The target is a YhaV family toxin from a type II toxin-antitoxin system of a Microbacteriaceae bacterium, possibly just one domain of the protein.

Target sequence: MSSKDWFLLGHYEFLTQLEKYREANREVKQKIGADSIHTKQAQRLKALTLAVWTKIPSNPSNSEFRLGNALGKEHTHWFRDKFLQQYRVFFRYSTKSEIIAYGWVNDEESLRDYGSKTDAYLVFRKMLESGRVPNDWDELIAESKRLS

Starting nanobody (VHH) sequence: QVQLQESGGGLVQAGGSLRLSCAASERTFSKMGTGWFRQGPGKEREFAAAIANFPPLTYYADSVKGRFTISRDNDKNTVYLQMNSLKPDDTAVYYCAAIKDGFVGGMFQPEGYEYWGQGTQVTVSS

The two are predicted to dock like this:
Amino acid sequence: MSSKDWFLLGHYEFLTQLEKYREANREVKQKIGADSIHTKQAQRLKALTLAVWTKIPSNPSNSEFRLGNALGKEHTHWFRDKFLQQYRVFFRYSTKSEIIAYGWVNDEESLRDYGSKTDAYLVFRKMLESGRVPNDWDELIAESKRLS
Amino acid sequence: QVQLQESGGGLVQAGGSLRLSCAASERTFSKMGTGWFRQGPGKEREFAAAIANFPPLTYYADSVKGRFTISRDNDKNTVYLQMNSLKPDDTAVYYCAAIKDGFVGGMFQPEGYEYWGQGTQVTVSS
């Protein structure tokens, strides 16, 4: 139980955001070198990395990740981790297939409008409703690839 | 670069069995998605089976489901396609393909693969 290894997959929409986080960090590191570790860009990438590769895989069923009906009654199989107060990474998991699939994480654009917590849930709910991130497990996995 | 070599093809009577092997030159093959495609006379290359680089995700075309089994032996750096209850319609050149990075859905299409073997002929006589 405590030593279970998970296969970590990222949906296309999550991978797009991960690259945005990584690109932002590379830009500040290029500008100011080692001091970039203190920047917002470096800190959020560190926190996201910890959530995705360490915290969530250690126990994806932890009650702290539950959303209830925050994404609507049709989307109750989705979970999220909160980091640095304003950021949310959304995921699902299957114990049978031993897969954790990350659907999306918000960024600075969604944080600027009208309260970041509400915006992240509203944005992701609209992604699910439109099919940009599939709610169906098999469709979600088909649009995902292994995280590196 | 990854080099793939298929083996195990041949002539078999309808109802018989064959096991195809896809051996790779590089140990990174154990972390790659692998698929089998086939091309019959006058037909386009079509998906037959695939195995993801993580357990236990295997995929089969409807035409072979229940008869073919794909498996991987990482110690031998080889992917197998066990073909049972063979039919004349299974006659084709069978190609092994591999992809290092890609979406799971891309495993069902030839365009989703980076590396290809030379193919091995399977002929099923009636």

The site joins residues near the target's two ends. Phe7, Leu9 and Ile99 offer hydrophobic surface on strands, with Ser97 in a loop. Tyr12, Leu15 and Ile141 to Glu143 lie in helices, and Ser144 to Arg146 form a strand. The nanobody approaches with its CDR2 and CDR3 loops.

All structures and outcomes here are model predictions, and none comes from an experiment. Numbering runs sequentially along each chain rather than following an antibody scheme. Each round changes the best nanobody so far, called the reference.

In the starting design, CDR2's Asn53 grazes the target's Arg146, while CDR3's Phe103 nestles among the target's Tyr12, Leu15, Glu143, Ser144 and Lys145. Is N53W + F103L predicted to strengthen or weaken binding? It is predicted to weaken it, and the starting design stays. The model cannot place the variant reliably. Leucine may fill the phenyl ring's space poorly, or tryptophan may crowd Arg146, but the pair cannot separate these possibilities.

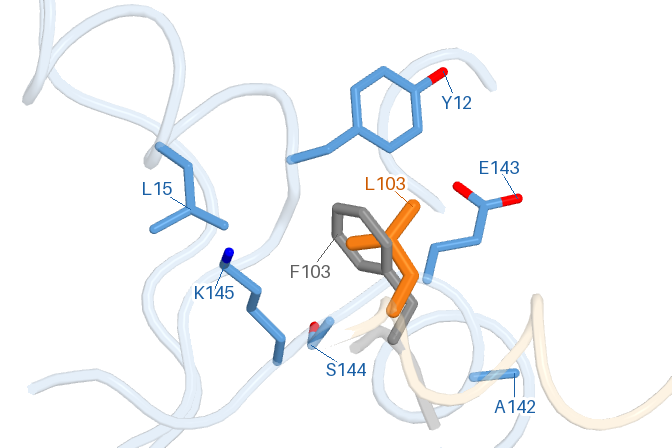
F103L beside the target's Tyr12, Leu15 and Ala142 to Lys145, with the old side chain gray, the new one orange and target residues blue. These views use one predicted model apiece and draw its polar contacts as dashes; the discussion ignores those that don't recur across predictions.

Gly102 lightly brushes the target's Ser144 and Lys145, next door to Phe103 and its broader contacts. Does G102D + F103I outperform the reference? No, it is predicted to underperform, again without a dependable bound position. Isoleucine is hydrophobic but lacks a flat ring, and aspartate adds charge while restricting the backbone. Either could be responsible.

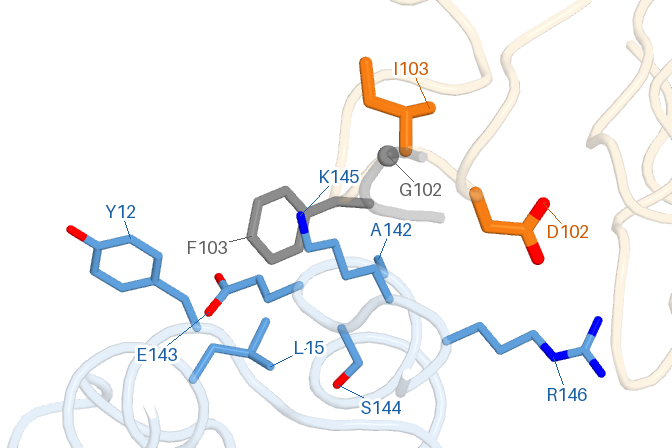
G102D + F103I laid onto the earlier design's pose, with the target's Tyr12, Leu15 and Ala142 to Arg146.

In CDR2, Phe54 rests against the target's Phe7 and Leu9. Would F54G make the binder better? Probably, yes, and the variant becomes the reference. Gly54 only skims the target's Phe7 and Arg146, so the contacts do not explain the gain. Glycine's flexibility may help the loop settle just ahead of Pro55 and Pro56.

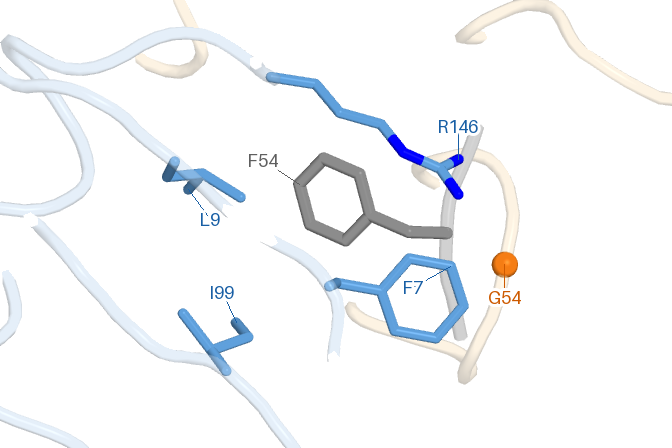
F54G with the target's Phe7, Leu9, Ile99 and Arg146.

Phe103 still spans the target's Tyr12, Leu15 and Glu143 to Lys145. What is the expected outcome of F103S? Binding is likely to be greatly impaired, and the change is dropped. No convincing complex emerges. Since this change stands alone, the loss belongs to position 103, where a small polar side chain probably leaves the hydrophobic surface of Tyr12 and Leu15 uncovered.

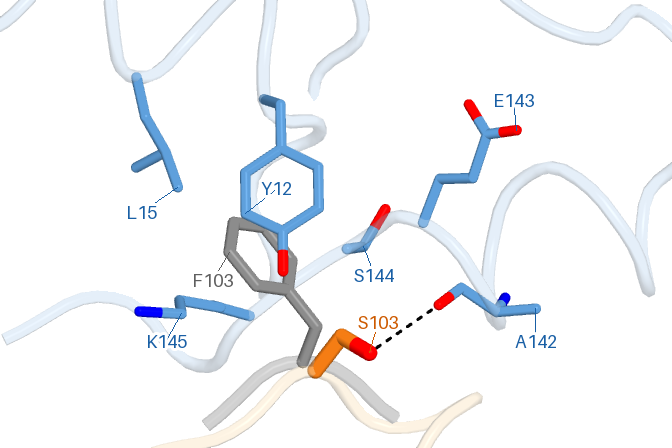
F103S with the target's Tyr12, Leu15 and Ala142 to Lys145.

Asn53 sits at the edge of the target's Arg146, and Gly102 at the edge of its Ser144 and Lys145. Does N53E + G102E give better affinity than the reference has? No, predicted affinity is far poorer, and the model is unsure where the nanobody sits. Glutamates might seem natural partners for arginine and lysine, but a charge pays off only if it is well placed. One or both may lose their surrounding water without finding a partner.

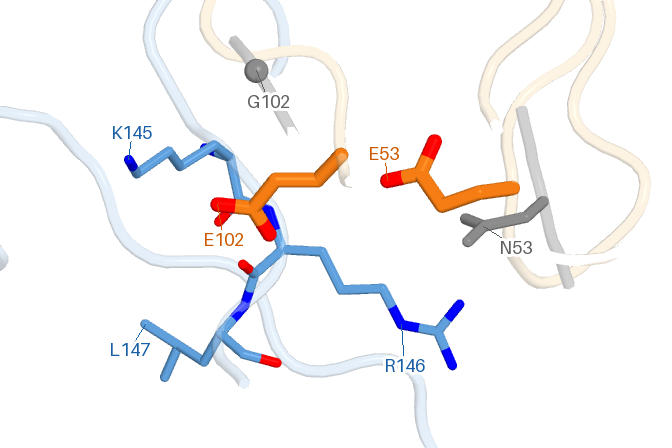
N53E + G102E laid onto the earlier design's pose, with the target's Lys145, Arg146 and Leu147.

CDR3's Gly105 forms a backbone-to-backbone hydrogen bond with the target's Ala142. Is G105R an upgrade? Yes, a predicted upgrade, and it is carried forward. Arg105 keeps the hydrogen bond and also leans against Ala142. Its long side chain probably adds useful packing, and its positive charge may suit a helix carrying the target's Glu139 and Glu143.

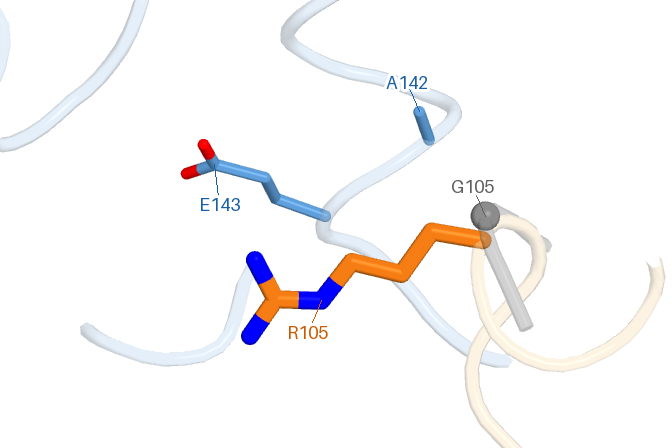
G105R with the target's Ala142 and Glu143.

Val104 lies against the target's Ile141 and Ala142, and its backbone hydrogen-bonds to that of the target's Ser144. Is V104I predicted to strengthen or weaken binding? It is predicted to strengthen it, making this the new reference. Ile104 has the same partners and the same hydrogen bond. Isoleucine branches close to the backbone as valine does, so it probably preserves the local shape while its extra carbon covers the hydrophobic patch more fully.

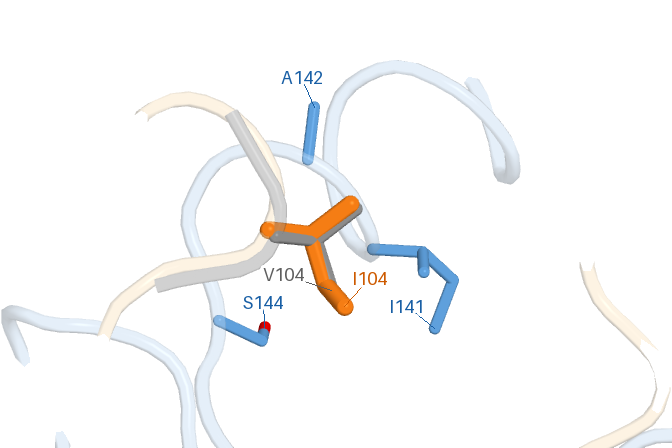
V104I with the target's Ile141, Ala142 and Ser144.

The ring of Phe103 remains lodged between the target's Tyr12 and Leu15 and its Glu143 to Lys145. Is it fair to say that F103H outperforms the reference? No, it is predicted to fall far short, and the model finds no trustworthy arrangement. Histidine is flat and aromatic, but smaller and more polar than phenylalanine. A ring alone therefore seems insufficient here.

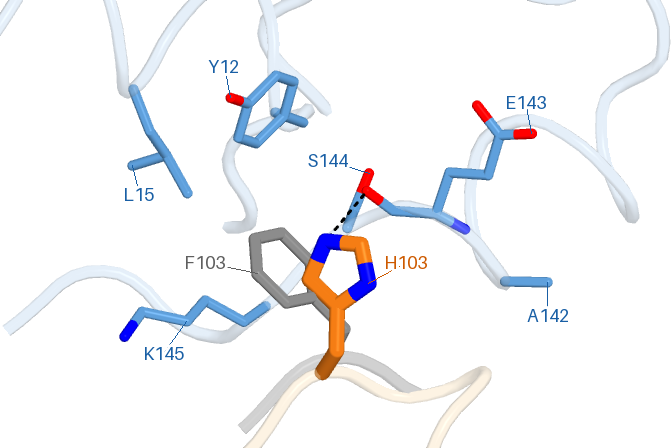
F103H with the target's Tyr12, Leu15 and Ala142 to Lys145.

In the current reference, Asn53 hydrogen-bonds to the target's Arg146 through both backbone and side chain. Arg105 holds the target's Ala142 and forms a salt bridge with its Glu143. Would N53Y + R105H make the binder better? Probably not; it looks much worse, with no reliable placement. Histidine is shorter than arginine and mostly uncharged, while tyrosine may be too bulky to reproduce asparagine's hydrogen bonds. The blame cannot be divided between them.

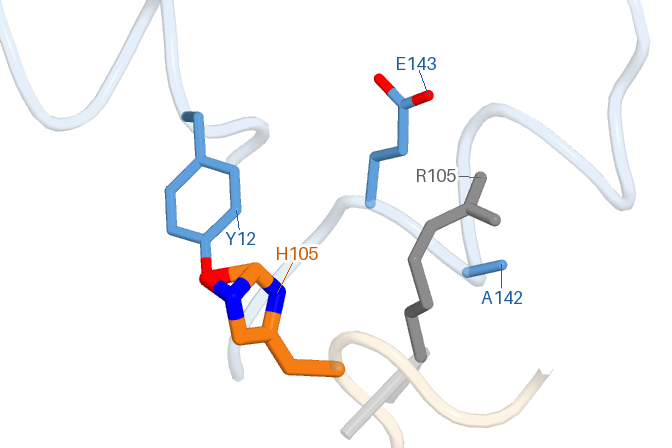
R105H with the target's Tyr12, Ala142 and Glu143.

Gly102 just reaches the target's Ser144 and Lys145, while Arg105 engages its Ala142 and Glu143. What should be expected of G102W + R105Y? Binding is likely to be severely impaired, and the reference stands. How this variant would dock is uncertain. Tryptophan may crowd the loop beside Phe103, and tyrosine cannot form a salt bridge, though neither effect is isolated.

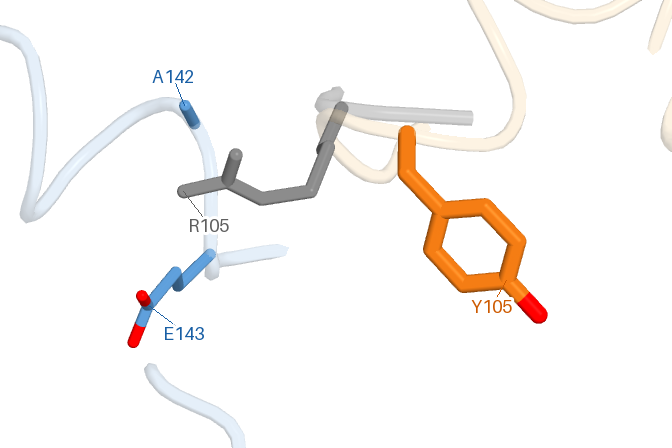
R105Y laid onto the earlier design's pose, with the target's Ala142 and Glu143.

CDR2's Ala52 has no lasting contact with the target, and Gly102 has only a faint one with the target's Ser144 and Lys145. Does A52P + G102V improve affinity? Yes, predicted affinity is better, and both changes are kept. Pro52 still makes no lasting contact and Val102 remains peripheral, so the interface offers no explanation. Both residues restrict backbone motion, and either might help hold its loop in a binding shape.

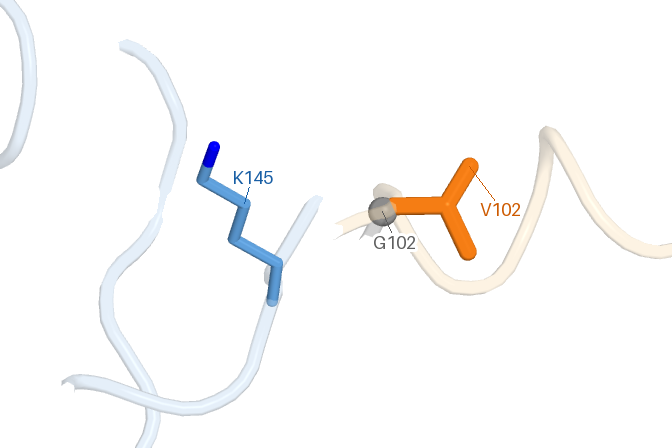
G102V with the target's Lys145.

The nanobody's own Ile99, in CDR3, makes no consistent contact with the target. Is I99V an upgrade? It is predicted to be more of a sidegrade, so isoleucine stays. Val99 makes no consistent contact either. Elsewhere, Asp101 comes against the target's Lys145, and Asn53 trades a backbone hydrogen bond to the target's Arg146 for a side-chain one. Trimming one carbon at a position outside the interface seems to matter little.

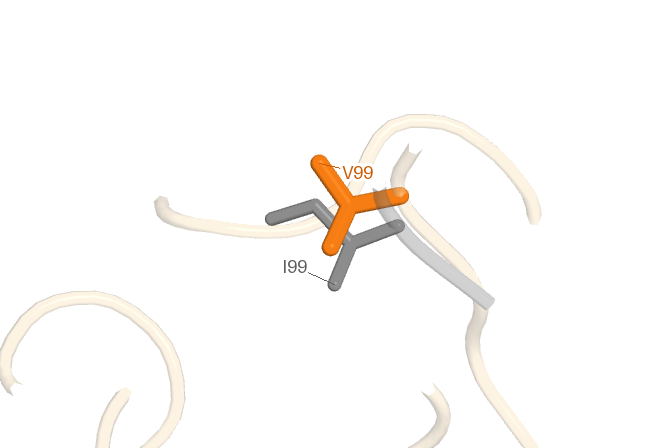
I99V, with no target residue close enough to be drawn.

Gly54 makes only glancing contact with the target's Phe7 and Arg146. Is G54Y predicted to strengthen or weaken binding? Neither; predicted binding stays about the same, and glycine is retained. Tyr54 lies against the target's Phe7, Leu9 and Arg146 and hydrogen-bonds to the backbone of its Leu8. Pro55 also reaches the target's Leu9, and Ile104 gains a backbone hydrogen bond to its Ala142. However, Asn53 loses its backbone bond to Arg146, and Pro56 leaves the target's Ser97. A large ring can apparently fit here, but the gains and losses may cancel.

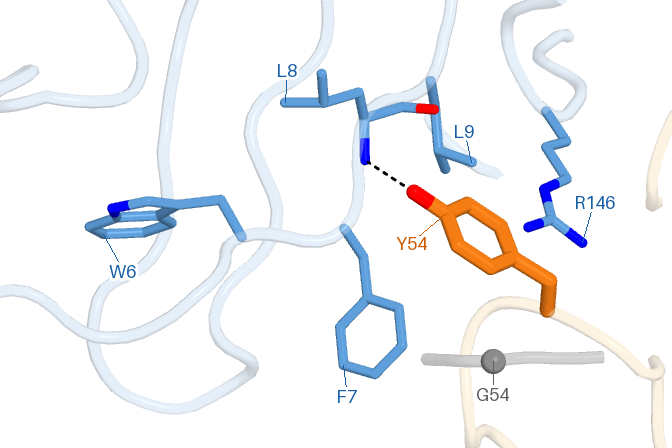
G54Y with the target's Trp6 to Leu9 and Arg146.

Ile104 covers the target's Ile141 and Ala142, and Arg105 lies along its Ala142 and Glu143, forming a salt bridge with the latter. Does I104M + R105I outperform the reference? No, it is predicted to underperform by a wide margin. The backbone hydrogen bonds to the target's Ser144 and Ala142 survive, and Met104 even extends to its Leu9, but Ile105 has no contact with Glu143. The lost charge pairing is a plausible cause, as is replacing a branched side chain at 104 with a floppier one.

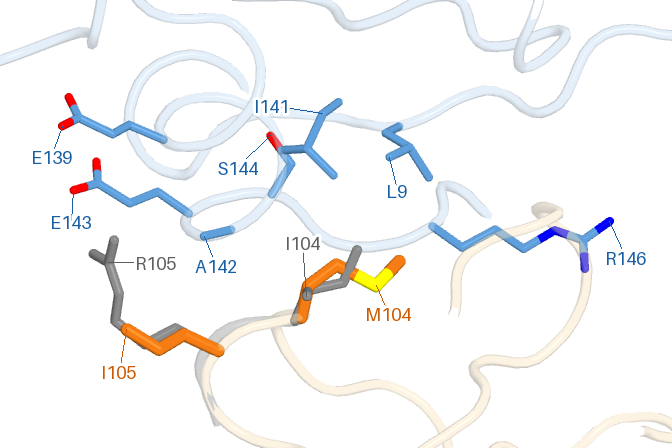
I104M + R105I with the target's Leu9, Glu139, Ile141 to Ser144 and Arg146.

CDR2's Pro55 sits against the target's Phe7 and Ile99. Would P55I make the binder better? Probably not; it looks unchanged, and proline stays. Ile55 meets the target's Leu9 and Arg146 instead, while Pro56 parts from the target's Ser97 and Asn53 loses its backbone bond to Arg146. The loop seems to exchange one set of contacts for another of similar worth.

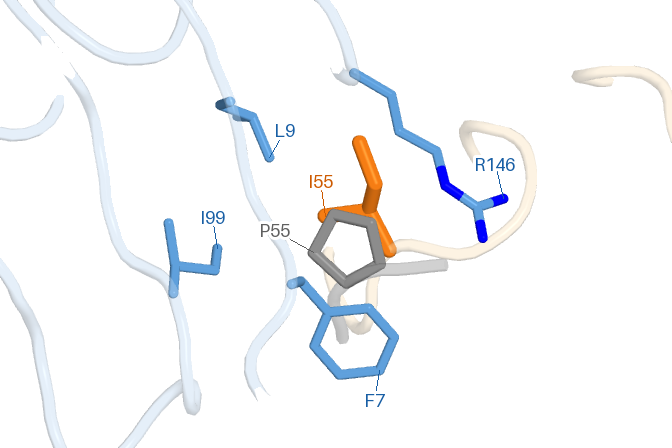
P55I with the target's Phe7, Leu9, Ile99 and Arg146.

Gly33, in CDR1, has no persistent contact with the target, whereas Asn53 hydrogen-bonds through its backbone to the target's Arg146. What is the expected outcome of G33N + N53S? Binding is likely improved, and this pair joins the reference. Asn33 makes no persistent contact, Ser53 only grazes Arg146, and Asp101 now rests against the target's Lys145. That last contact also appeared with I99V without a benefit, so it hardly explains the result. Either change may instead help shape the loops.

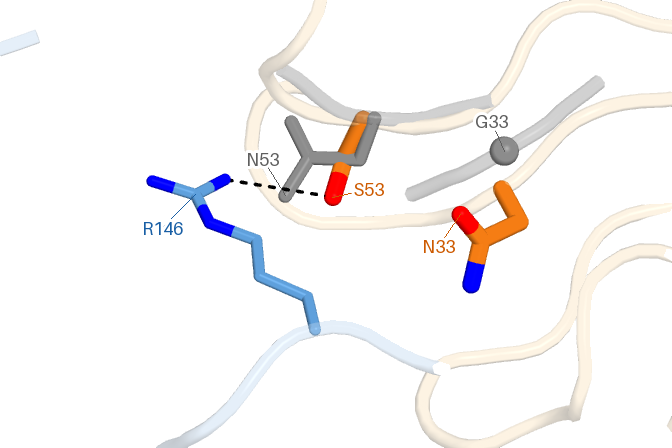
G33N + N53S with the target's Arg146.

Phe103 continues to touch the target's Tyr12, Leu15, Glu143, Ser144 and Lys145. Does F103T give better affinity than the reference has? No, predicted affinity is much poorer. Thr103 keeps Glu143 and Ser144 but no longer reaches Tyr12, Leu15 or Lys145. A new salt bridge between Arg105 and the target's Glu139 does not make up for this. As with serine and histidine, the likely problem is a side chain too small and polar for the space.

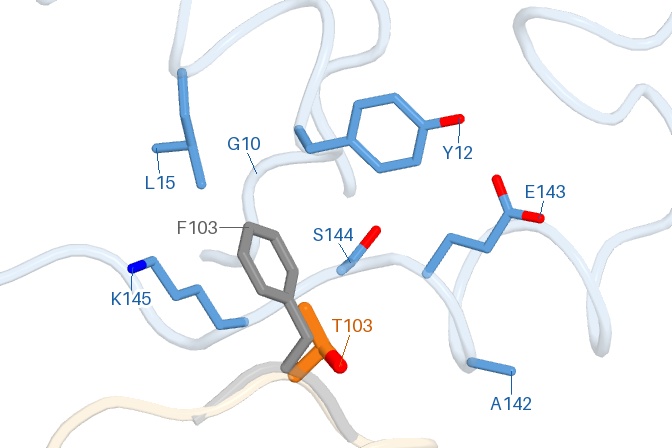
F103T with the target's Gly10, Tyr12, Leu15 and Ala142 to Lys145.

In CDR2, Gly54 skims the target's Phe7 and Arg146, and Tyr59 brushes its Ile141. Is G54F + Y59M an upgrade? No, it is predicted to be a steep downgrade. Phe54 presses against Phe7 and Arg146, and Pro55 reaches the target's Leu9, but Met59 makes no steady contact. Pro56 and Leu57 also come away from the target's Ser97 and Ile99, suggesting a displaced loop. Phenylalanine at 54 fared worse than glycine earlier, yet tyrosine was tolerated, so bulk alone is an unlikely explanation and Y59M may contribute.

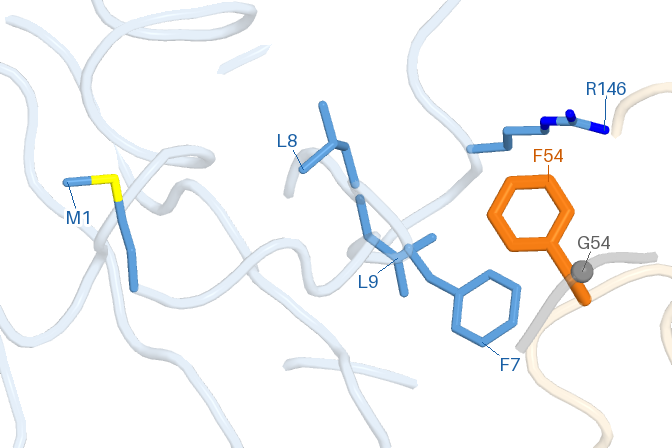
G54F with the target's Met1, Phe7 to Leu9 and Arg146.

The best design overall is the one reached in the G33N + N53S round. It carries G33N + A52P + N53S + F54G + G102V + V104I + G105R, has a confidently modelled interface, and is predicted to bind far better than the starting nanobody.

Final sequence: QVQLQESGGGLVQAGGSLRLSCAASERTFSKMNTGWFRQGPGKEREFAAAIPSGPPLTYYADSVKGRFTISRDNDKNTVYLQMNSLKPDDTAVYYCAAIKDVFIRGMFQPEGYEYWGQGTQVTVSS

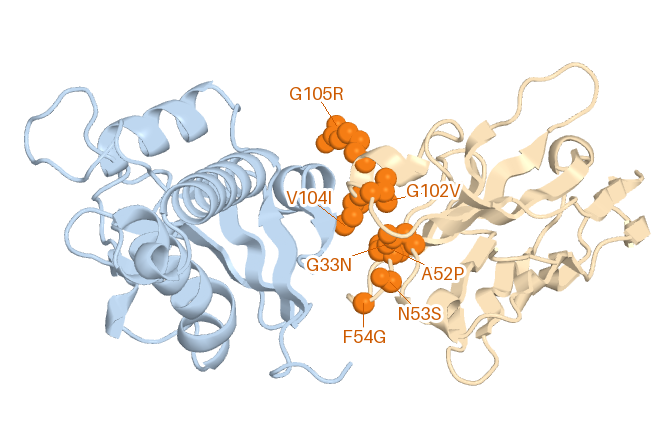
The whole final complex, with the target pale blue, the nanobody pale orange and the side chains that differ from the start as orange spheres.

The predictions favor a binder anchored by CDR3. Position 103 needs a large, nonpolar ring against the target's Tyr12, Leu15 and Glu143 to Lys145, and every variant lacking phenylalanine there does worse. Position 104 favors isoleucine over the target's Ile141 and Ala142, and 105 favors arginine, with their backbones bonded to the target's Ser144 and Ala142 respectively. Arginine's salt bridge to Glu143 appears in some models but not the final one, where Asp101 pairs with the target's Lys145.

In CDR2, the predictions favor Pro55, Pro56 and Leu57 covering the target's Phe7, Ser97 and Ile99, although isoleucine serves about equally at 55. Glycine or tyrosine suits 54. Compact, uncharged residues at 53 and 102 look the safest choice, with Ser53 and Val102 supported only alongside Asn33 and Pro52 respectively.

The clearest thing to avoid is a smaller, polar residue at 103. Phenylalanine at 54 is also disfavored. Acidic or bulky aromatic residues at 53 and 102, and histidine, tyrosine or isoleucine at 105, deserve caution, though they appear only in paired changes. Added contacts do not by themselves bring better predicted binding, especially when existing ones are lost.